# Reading the interface of a small helical binder

The starting design is a 68-residue minibinder with three helices. The first two meet a strand of the target and a short helix nearby, while the third lies across neighboring strands. The target is a NirD/YgiW/YdeI family stress tolerance protein from Prosthecochloris, or possibly one domain of it.

Target sequence: MKKKIISSGIGIILLTWVVDVNAEYTGPVYTSSDISTVEVVKTMKDDVPVVLRGRVIGQLRDEHYLFHDSSGEIDIEIDRHVWLNVDDVDQDTFVTIYGEVEREKGSVSVEVYRIEVNASGKAGGSQ

Starting binder: QEEEMTEEEREIARELLEIFEELKELRRRNKEEGMRQIAIFMRRTDEFISPEQFFRAAAEYHEEQQRQ

Modelled complex:
Amino acid sequence: MKKKIISSGIGIILLTWVVDVNAEYTGPVYTSSDISTVEVVKTMKDDVPVVLRGRVIGQLRDEHYLFHDSSGEIDIEIDRHVWLNVDDVDQDTFVTIYGEVEREKGSVSVEVYRIEVNASGKAGGSQ
Amino acid sequence: QEEEMTEEEREIARELLEIFEELKELRRRNKEEGMRQIAIFMRRTDEFISPEQFFRAAAEYHEEQQRQ
């Protein structure tokens, strides 16, 4: 479950709020580069490596697409070489994209280096 | 295991990051050729470490460069 401060009403705040054995510290160490939202990416500096999850909801122009997640939409550039060996992607395909922030003349986009379909997070081969 | 890399994985990440930096330099000189090489590189890194681990290492490297 997510919410801790519960329906105790206003007068009693803490007593049923108990963090389980899976306190945050027992979880993985987080970094800003694990999964970022579109809105956060728009605030990042040029050349920052980023990973996003969402959908490619349309093509804006040659090699440029509109990427959508729960926080917004952003221009992404996917070079033809990045598409090689990627299964078909349409507006309903959930993907994970790996790339870098690109800032140019007051605009922001993501230059994509890798795209994975069905990015439910195959635990990577760290063996 | 995505949090703590083995010594072998850490060494691999260092080597991959050095290559990645060279490819980004190539991209600055020739965007098409650089992107071609980066795409190939990204597909090959799966053989060694996960993309998440690689990009985490890349982000840490980038932050270190920002501080120095």
């Amino acid at each position: 479950m997510k919410k801790k401060i519960i329906s105790s009403g206003i007068g009693i705040i803490l007593l049923t709020w108990v963090v389980d054995v899976n306190a945050e510290y027992t979880g993985p160490v987080y970094t800003s580069s694990d999964i970022s939202t579109v809105e956060v990416v728009k605030t990042m500096k040029d050349d920052v490596p980023v990973v996003l999850r969402g959908r490619v909801i349309g093509q804006l122009r040659d090699e440029h697409y509109l990427f959508h997640d729960s926080s917004g939409e952003i221009d992404i550039e996917i070079d033809r070489h990045v598409w090689l060996n990627v299964d078909d992607v349409d507006q309903d395909t959930f993907v994970t994209i790996y790339g870098e922030v690109e800032r140019e003349k007051g605009s922001v986009s993501v230059e994509v280096y890798r795209i994975e379909v069905n990015a439910s997070g195959k635990a990577g081969g760290s063996q | 295991q995505e949090e703590e890399m083995t010594e072998e994985e850490r060494e691999i990440a260092r080597e991959l990051l050095e290559i990645f930096e060279e490819l980004k330099e190539l991209r600055r000189r020739n965007k098409e050729e650089g992107m071609r090489q980066i795409a190939i590189f990204m597909r090959r890194t799966d053989e060694f470490i996960s993309p998440e681990q690689f990009f985490r290492a890349a982000a840490e490297y980038h932050e270190e460069q920002q501080r120095q």

All structures and outcomes here are computed predictions, plausible but unverified by measurement. Each trial mutates the best design so far, called the reference, and is compared with it. Mutations always name binder residues.

## The surface around the target's Y113

The first trial is K24S/M35L/R36N. K24 forms a salt bridge with the target's E100, M35 packs against its D79 and Y113, and R36 rests on its H81. Is the effect on affinity positive, negative or null? Strongly negative, the model predicts. No reliable pose emerges. Losing a charge pair while reshaping two packing side chains may be too much, though the blame cannot be divided.

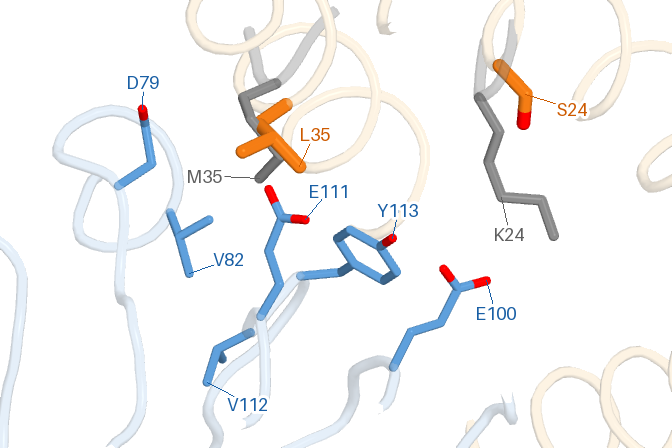
M35L and K24S near the target's D79, E100 and Y113, with old side chains gray, new ones orange and target residues blue. Only one of the repeated predictions is pictured each time, with dashes for its possible hydrogen bonds; the text counts only contacts that most of the models share.

In I38S/R56S, I38 starts against the target's Y113, and R56 pairs with its D34. Does binding survive intact? No, it is predicted to weaken greatly. S38 still reaches Y113, but S56 only grazes D34. The binder shifts, taking M42 off the target's R114 and H62 off its V48. Serine offers neither isoleucine's nonpolar bulk nor arginine's charge, and either loss could loosen the fit.

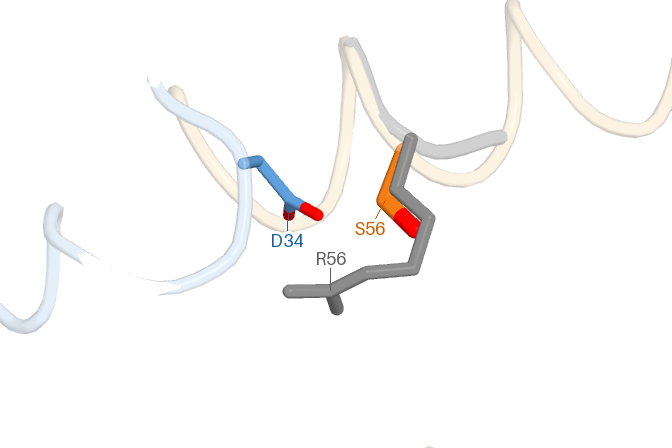
R56S beside the target's D34.

Next comes R27I/F48S/H62S. R27 forms a salt bridge with the target's E111 and a hydrogen bond to its Y113, F48 has no lasting target contact, and H62 lies on the target's V48 and P49. Does this variant bind more tightly than the reference? No, far less tightly in the prediction, with no dependable pose. Isoleucine cannot make arginine's polar bonds and serine covers little surface, so contacts on separate helices are probably lost together.

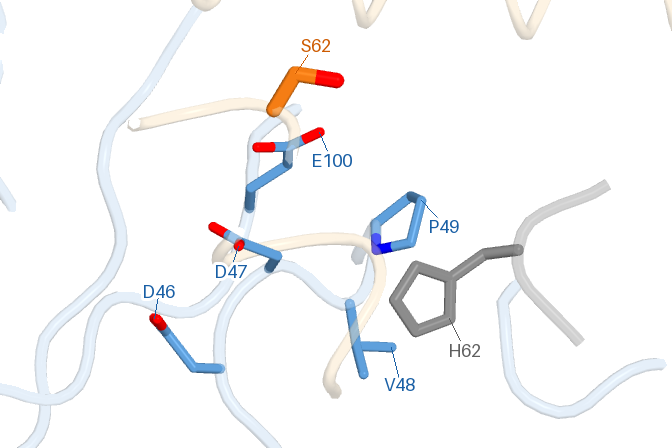
H62S near the target's D47, V48 and P49.

## Helix 2 and its neighbors

R36T changes only the arginine resting on the target's H81. Is this variant worse at binding? Yes, it is predicted to be much worse. T36 packs on H81 and even hydrogen-bonds to it, but the binder moves and E32 loses its salt bridge to the target's R80. The short threonine may reach H81 only at the expense of the surrounding fit. A new hydrogen bond does not guarantee a better interface.

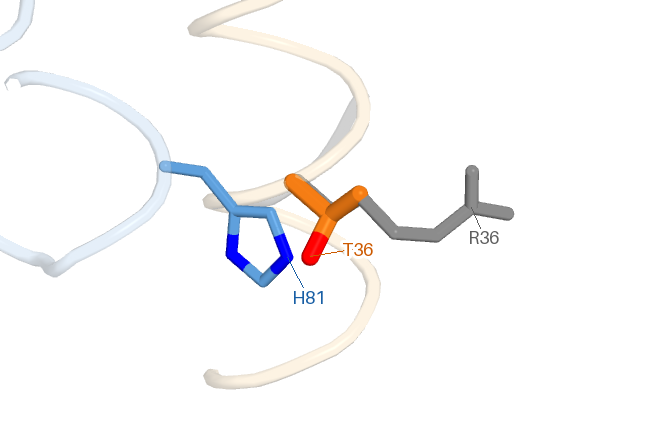
R36T beside the target's H81.

Consider Q1E/M42Y/F48L. Neither Q1 nor F48 holds the target steadily, whereas M42 packs against its Y113 and R114 and has a backbone hydrogen bond with R114. Is it fair to say the variant outperforms the reference? No, it is expected to fall far short, and no convincing pose is found. A stiff tyrosine ring may not fit where flexible methionine does, although F48L could also disturb the binder's own fold.

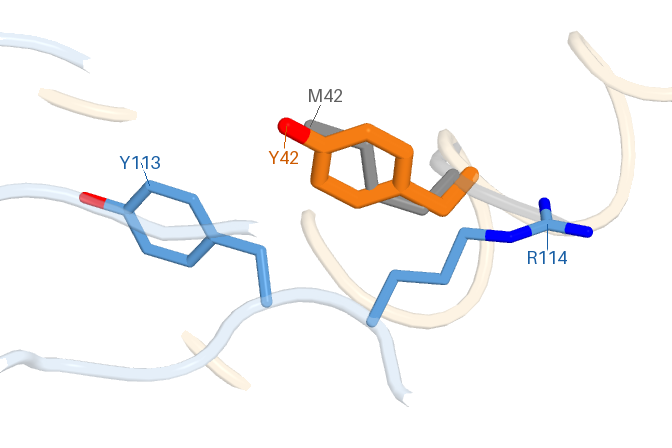
M42Y near the target's Y113 and R114.

In E2N/E32D, E2 sits near the target's like-charged D34, and E32 pairs with its R80 while packing on H81. Would you rate the effect on affinity as positive, negative or null? Positive, most likely. The pose adjusts, N2 has no steady contact, and D32 keeps the R80 salt bridge without the H81 packing. Relief of repulsion at position 2 and a shorter charge pair at 32 are both plausible causes. E2N/E32D is carried into the new reference.

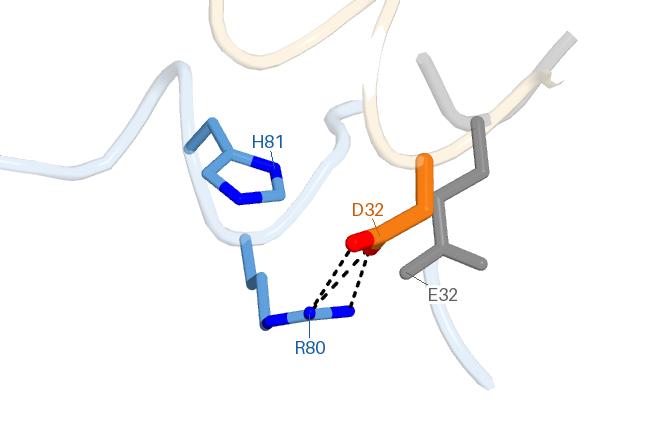
E32D beside the target's R80 and H81.

M35G/R36S/P51V alters M35, on the target's D79 and Y113, along with R36, on its H81, and P51, on its Y98 and R114. Does binding come through intact? No, the model predicts a severe loss and cannot place the binder reliably. Glycine and serine strip packing surface from helix 2, and glycine also tends to destabilize helices. The share due to P51V is unknown.

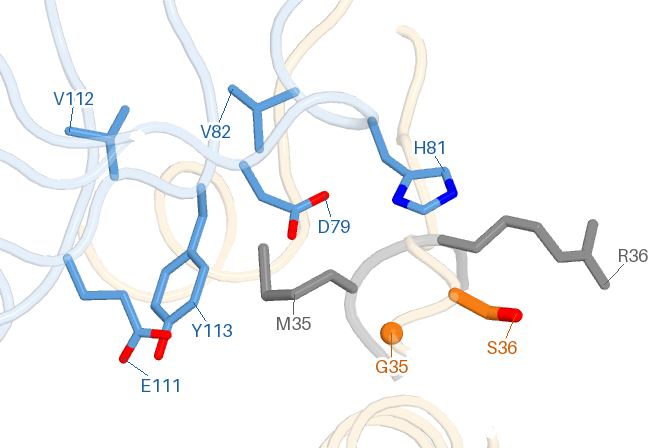
M35G and R36S near the target's D79, H81 and Y113.

## Helix 3 and the margins of the interface

H62W replaces a histidine lying on the target's D47, V48 and P49. Does the variant hold the target more tightly than the reference? Yes, more tightly by prediction. W62 keeps those contacts and extends to the target's K45. The broader ring probably buries more of this patch, where valine, proline and the carbon chain of lysine all offer nonpolar surface. H62W joins the reference.

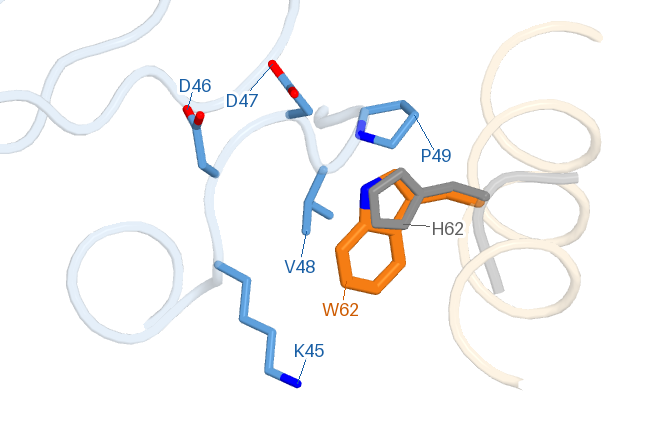
H62W beside the target's K45, D47, V48 and P49.

R10W/E47N changes two residues with no steady target contact. Is the variant a worse binder? No, it is predicted to be about equivalent. Neither W10 nor N47 engages the target, which likely explains the indifference. The reference stays.

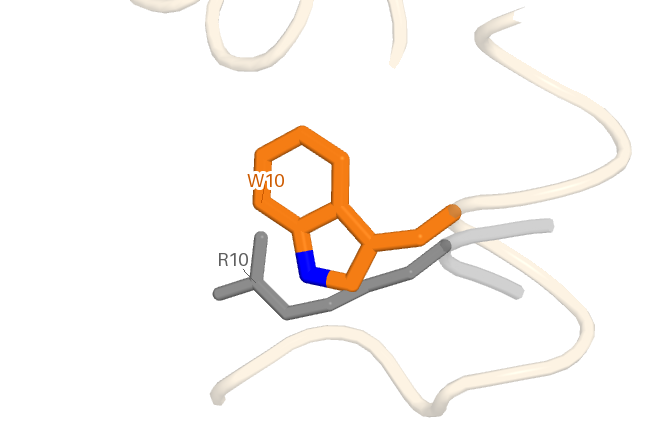
R10W, with no target residue close enough to be drawn.

R10W/E47N/E52I adds a mutation at E52, which packs on and hydrogen-bonds to the target's Y98 but sits near its like-charged E116. Does this variant outperform the reference? No, predicted performance is on par. The pose shifts, I52 packs against the target's Y30, D34 and V51, and the binder's E3 meets the target's T31. New packing and reduced repulsion may roughly offset the lost hydrogen bond. Nothing is carried forward.

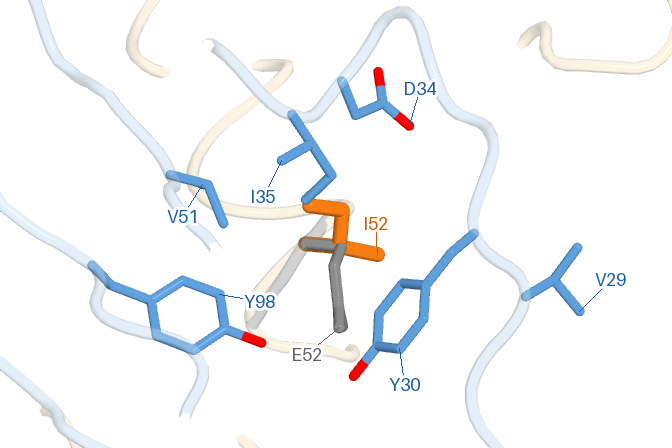
E52I near the target's Y30, D34, V51 and Y98.

In N2H/D32M/A58P, N2 barely brushes the target's V29, D32 pairs with its R80 while close to the like-charged D79, and A58 packs on its P49. Is the effect on affinity positive, negative or null? Most likely very negative, with no trustworthy pose. Methionine cannot form the salt bridge, and proline may kink helix 3 just where it meets the target.

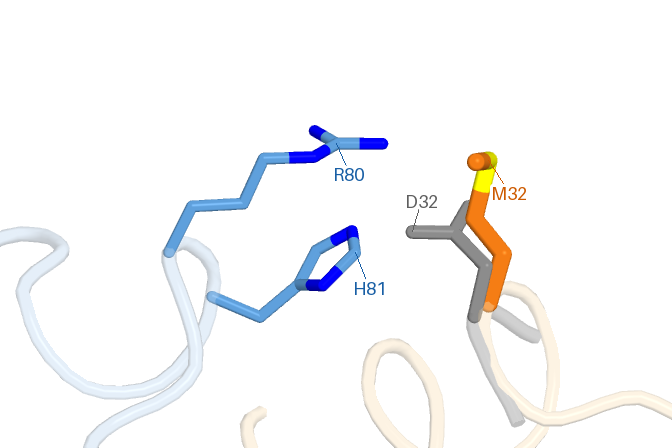
D32M near the target's R80 and H81.

R10W now appears alone, replacing an arginine with no lasting hold on the target. Does binding survive intact? Yes, it is predicted to be essentially unchanged, and the reference stays. W10 finds no steady partner either. A large ring apparently adds little without a surface to lie on.

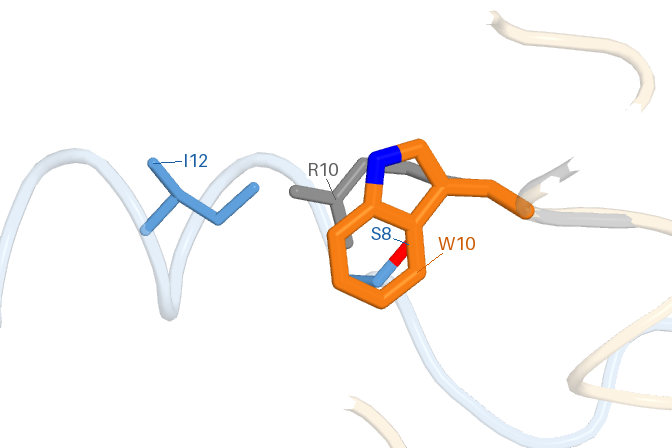
R10W with the target's S8 and I12.

## Contacts along the target's strands

W62E replaces the tryptophan covering the target's K45, D47, V48 and P49. Does this variant bind more tightly? No, its modelled binding is far weaker. E62 makes only glancing contact with P49. Glutamate lacks a flat packing face and brings negative charge toward the target's D46 and D47. This supports the inference that position 62 rewards a broad aromatic ring.

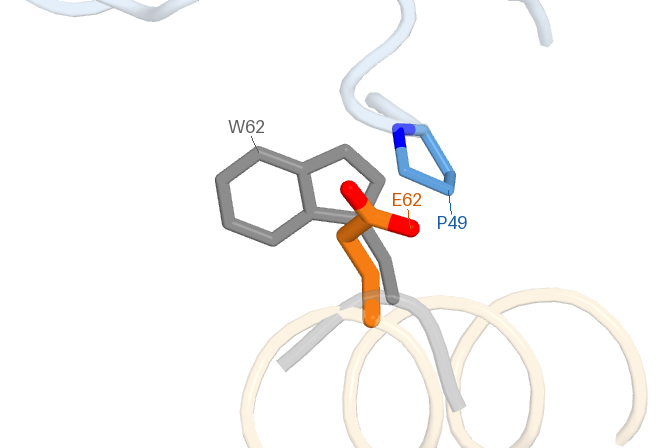
W62E beside the target's P49.

In R27H/A58I/A59P, R27 starts packed against the target's E111 and Y113, with a salt bridge to the first and a hydrogen bond to the second. A58 rests on the target's P49, which A59 just brushes. Is the variant worse at binding? Yes, far worse in the model. H27 keeps only a hydrogen bond to E111, I58 still meets P49, and P59 has no steady contact. As the binder shifts, A39 gains the target's V82, but W62 leaves its K45, V48 and P49. Extra bulk and a proline probably displace helix 3, while histidine lacks arginine's reach.

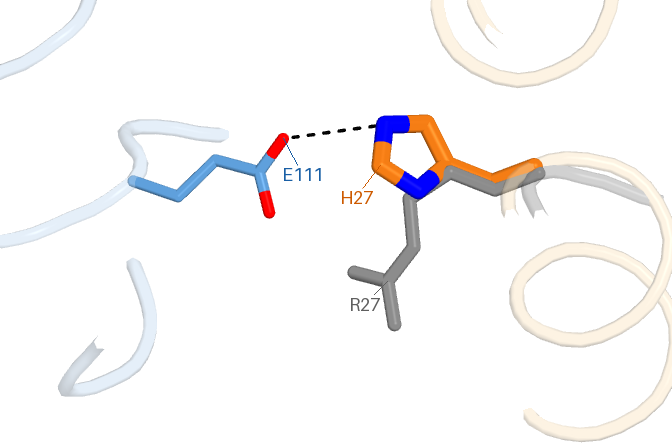
R27H beside the target's E111.

R10W/F48Y mutates two residues that have no persistent target contact. Is it accurate to say the variant beats the reference? No, the two are predicted to perform about equally, so the reference stays. W10 and Y48 also remain unengaged, and tyrosine likely preserves whatever the phenylalanine ring does within the binder.

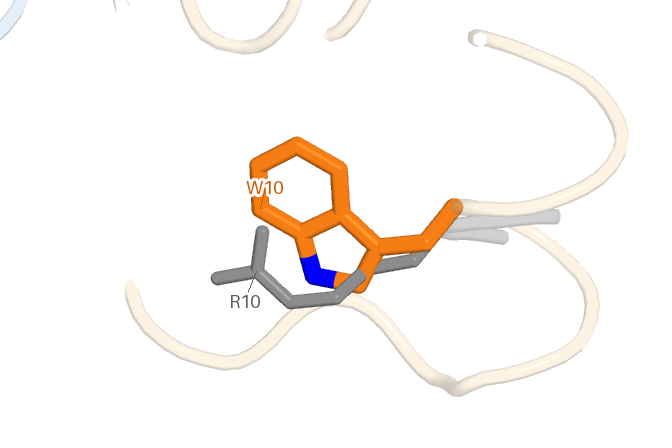
R10W, with no target residue near enough to appear.

F20N/K24M/R56V involves F20, which packs on the target's Y113, K24, which packs and pairs with its E100, and R56, which pairs with its D34. Is the effect on affinity positive, negative or null? Heavily negative, most likely, and the model settles on no credible pose. Removing an aromatic contact and the charges facing two acids plausibly explains this, though no single mutation is isolated.

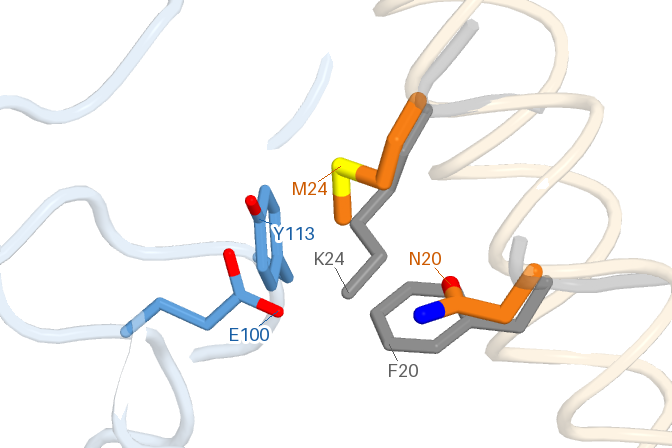
K24M and F20N near the target's E100 and Y113.

R27K/F55Y/W62H revisits R27, on the target's E111 and Y113, and W62, on its K45, D47, V48 and P49. It also changes F55, which lies on the target's P49, V51, Y98 and G99. Does binding survive intact? No, it is predicted to weaken. In a shifted pose, K27 keeps the polar bonds but loses packing on Y113. Y55 adds the target's V50 and a hydrogen bond to its G99 backbone, while H62 covers only V48 and P49. Undoing H62W is a likely cost, and the separate effects of the other mutations are unknown.

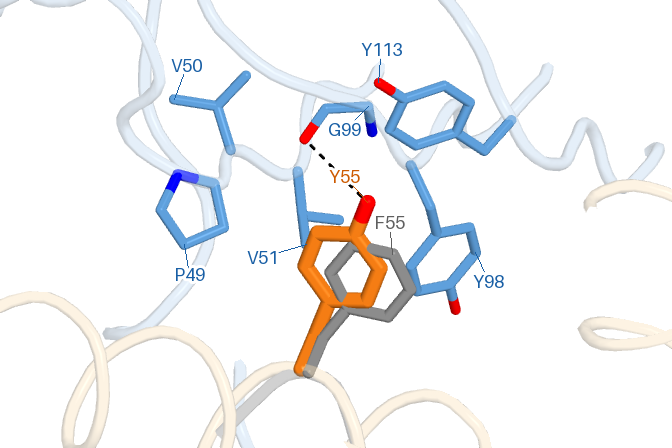
F55Y near the target's P49, V50, V51, Y98 and G99.

In R10W/T45V/E52I, R10 and T45 have no steady target contact, and E52 packs on and hydrogen-bonds to the target's Y98, near its E116. Does the variant bind more tightly than the reference? Yes, the prediction is tighter binding. W10 and V45 stay unengaged, while I52 packs on the target's D34 and V51. Elsewhere, A39 gains the target's V82 and R43 hydrogen-bonds to its H81 backbone. R10W was neutral alone, and E52I brought no net gain alongside R10W/E47N. Valine at 45 may help seat helix 2, but the credit belongs to the combination. All three mutations enter the reference.

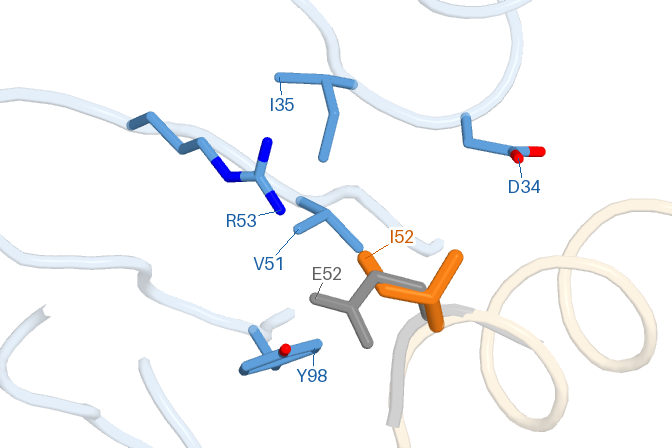
E52I near the target's D34, V51 and Y98.

F20P/K31Q/R56Q changes F20, against the target's Y113, and K31 and R56, which form salt bridges with its E77 and D34 respectively. Is this variant worse at binding? Yes, it is expected to be far worse, with no reliable pose. Neutral glutamines cannot replace the charge pairs, and proline probably distorts helix 1 as well as removing the ring.

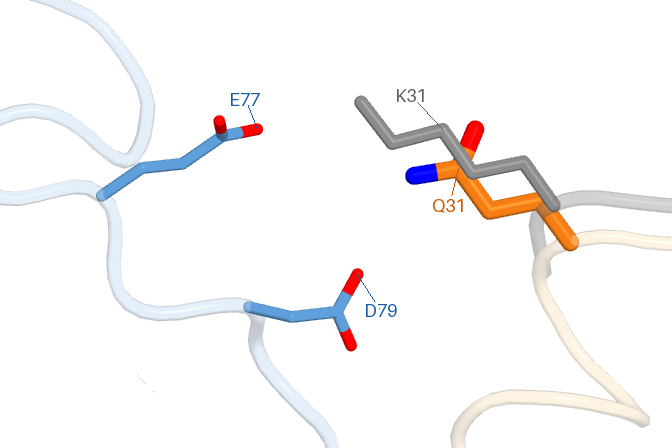
K31Q near the target's E77 and D79.

## What this target wants from a binder

The best design carries E2N/R10W/E32D/T45V/E52I/H62W. It is predicted to bind far better than the start, with a confidently modelled interface.

Final binder: QNEEMTEEEWEIARELLEIFEELKELRRRNKDEGMRQIAIFMRRVDEFISPIQFFRAAAEYWEEQQRQ

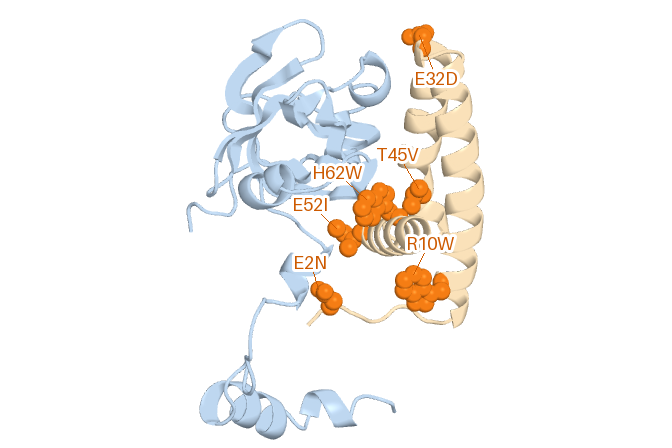
The final complex, with the target pale blue, the binder pale orange and side chains that differ from the start as orange spheres.

The predictions favor nonpolar packing on two parts of the target. The binder's F20, M35, I38 and M42 gather around the target's Y113, while P51, I52, F55 and A58 cover the surface formed by its P49, V51 and Y98. Beside these, position 62 has the clearest preference: tryptophan does better than histidine and far better than glutamate.

They also favor keeping complementary charges. The binder's K24, R27, K31 and R56 meet the target's E100, E111, E77 and D34 respectively, and the binder's D32 and D46 meet the target's R80 and R114. Arginine at 36, against the target's H81, is much preferred to threonine. The best design also drops the acids at 2 and 52 that sat near target acids, and its N2 hydrogen-bonds to the target's S33.

The predictions discourage stripping these charges, shrinking the packing side chains, and putting proline or glycine within the contacting helices. Most of that evidence comes from combined mutations, so it is firmer for the pattern than for any one residue. Outside the interface, tryptophan at 10, asparagine at 47 and tyrosine at 48 appear tolerated, with no predicted benefit of their own.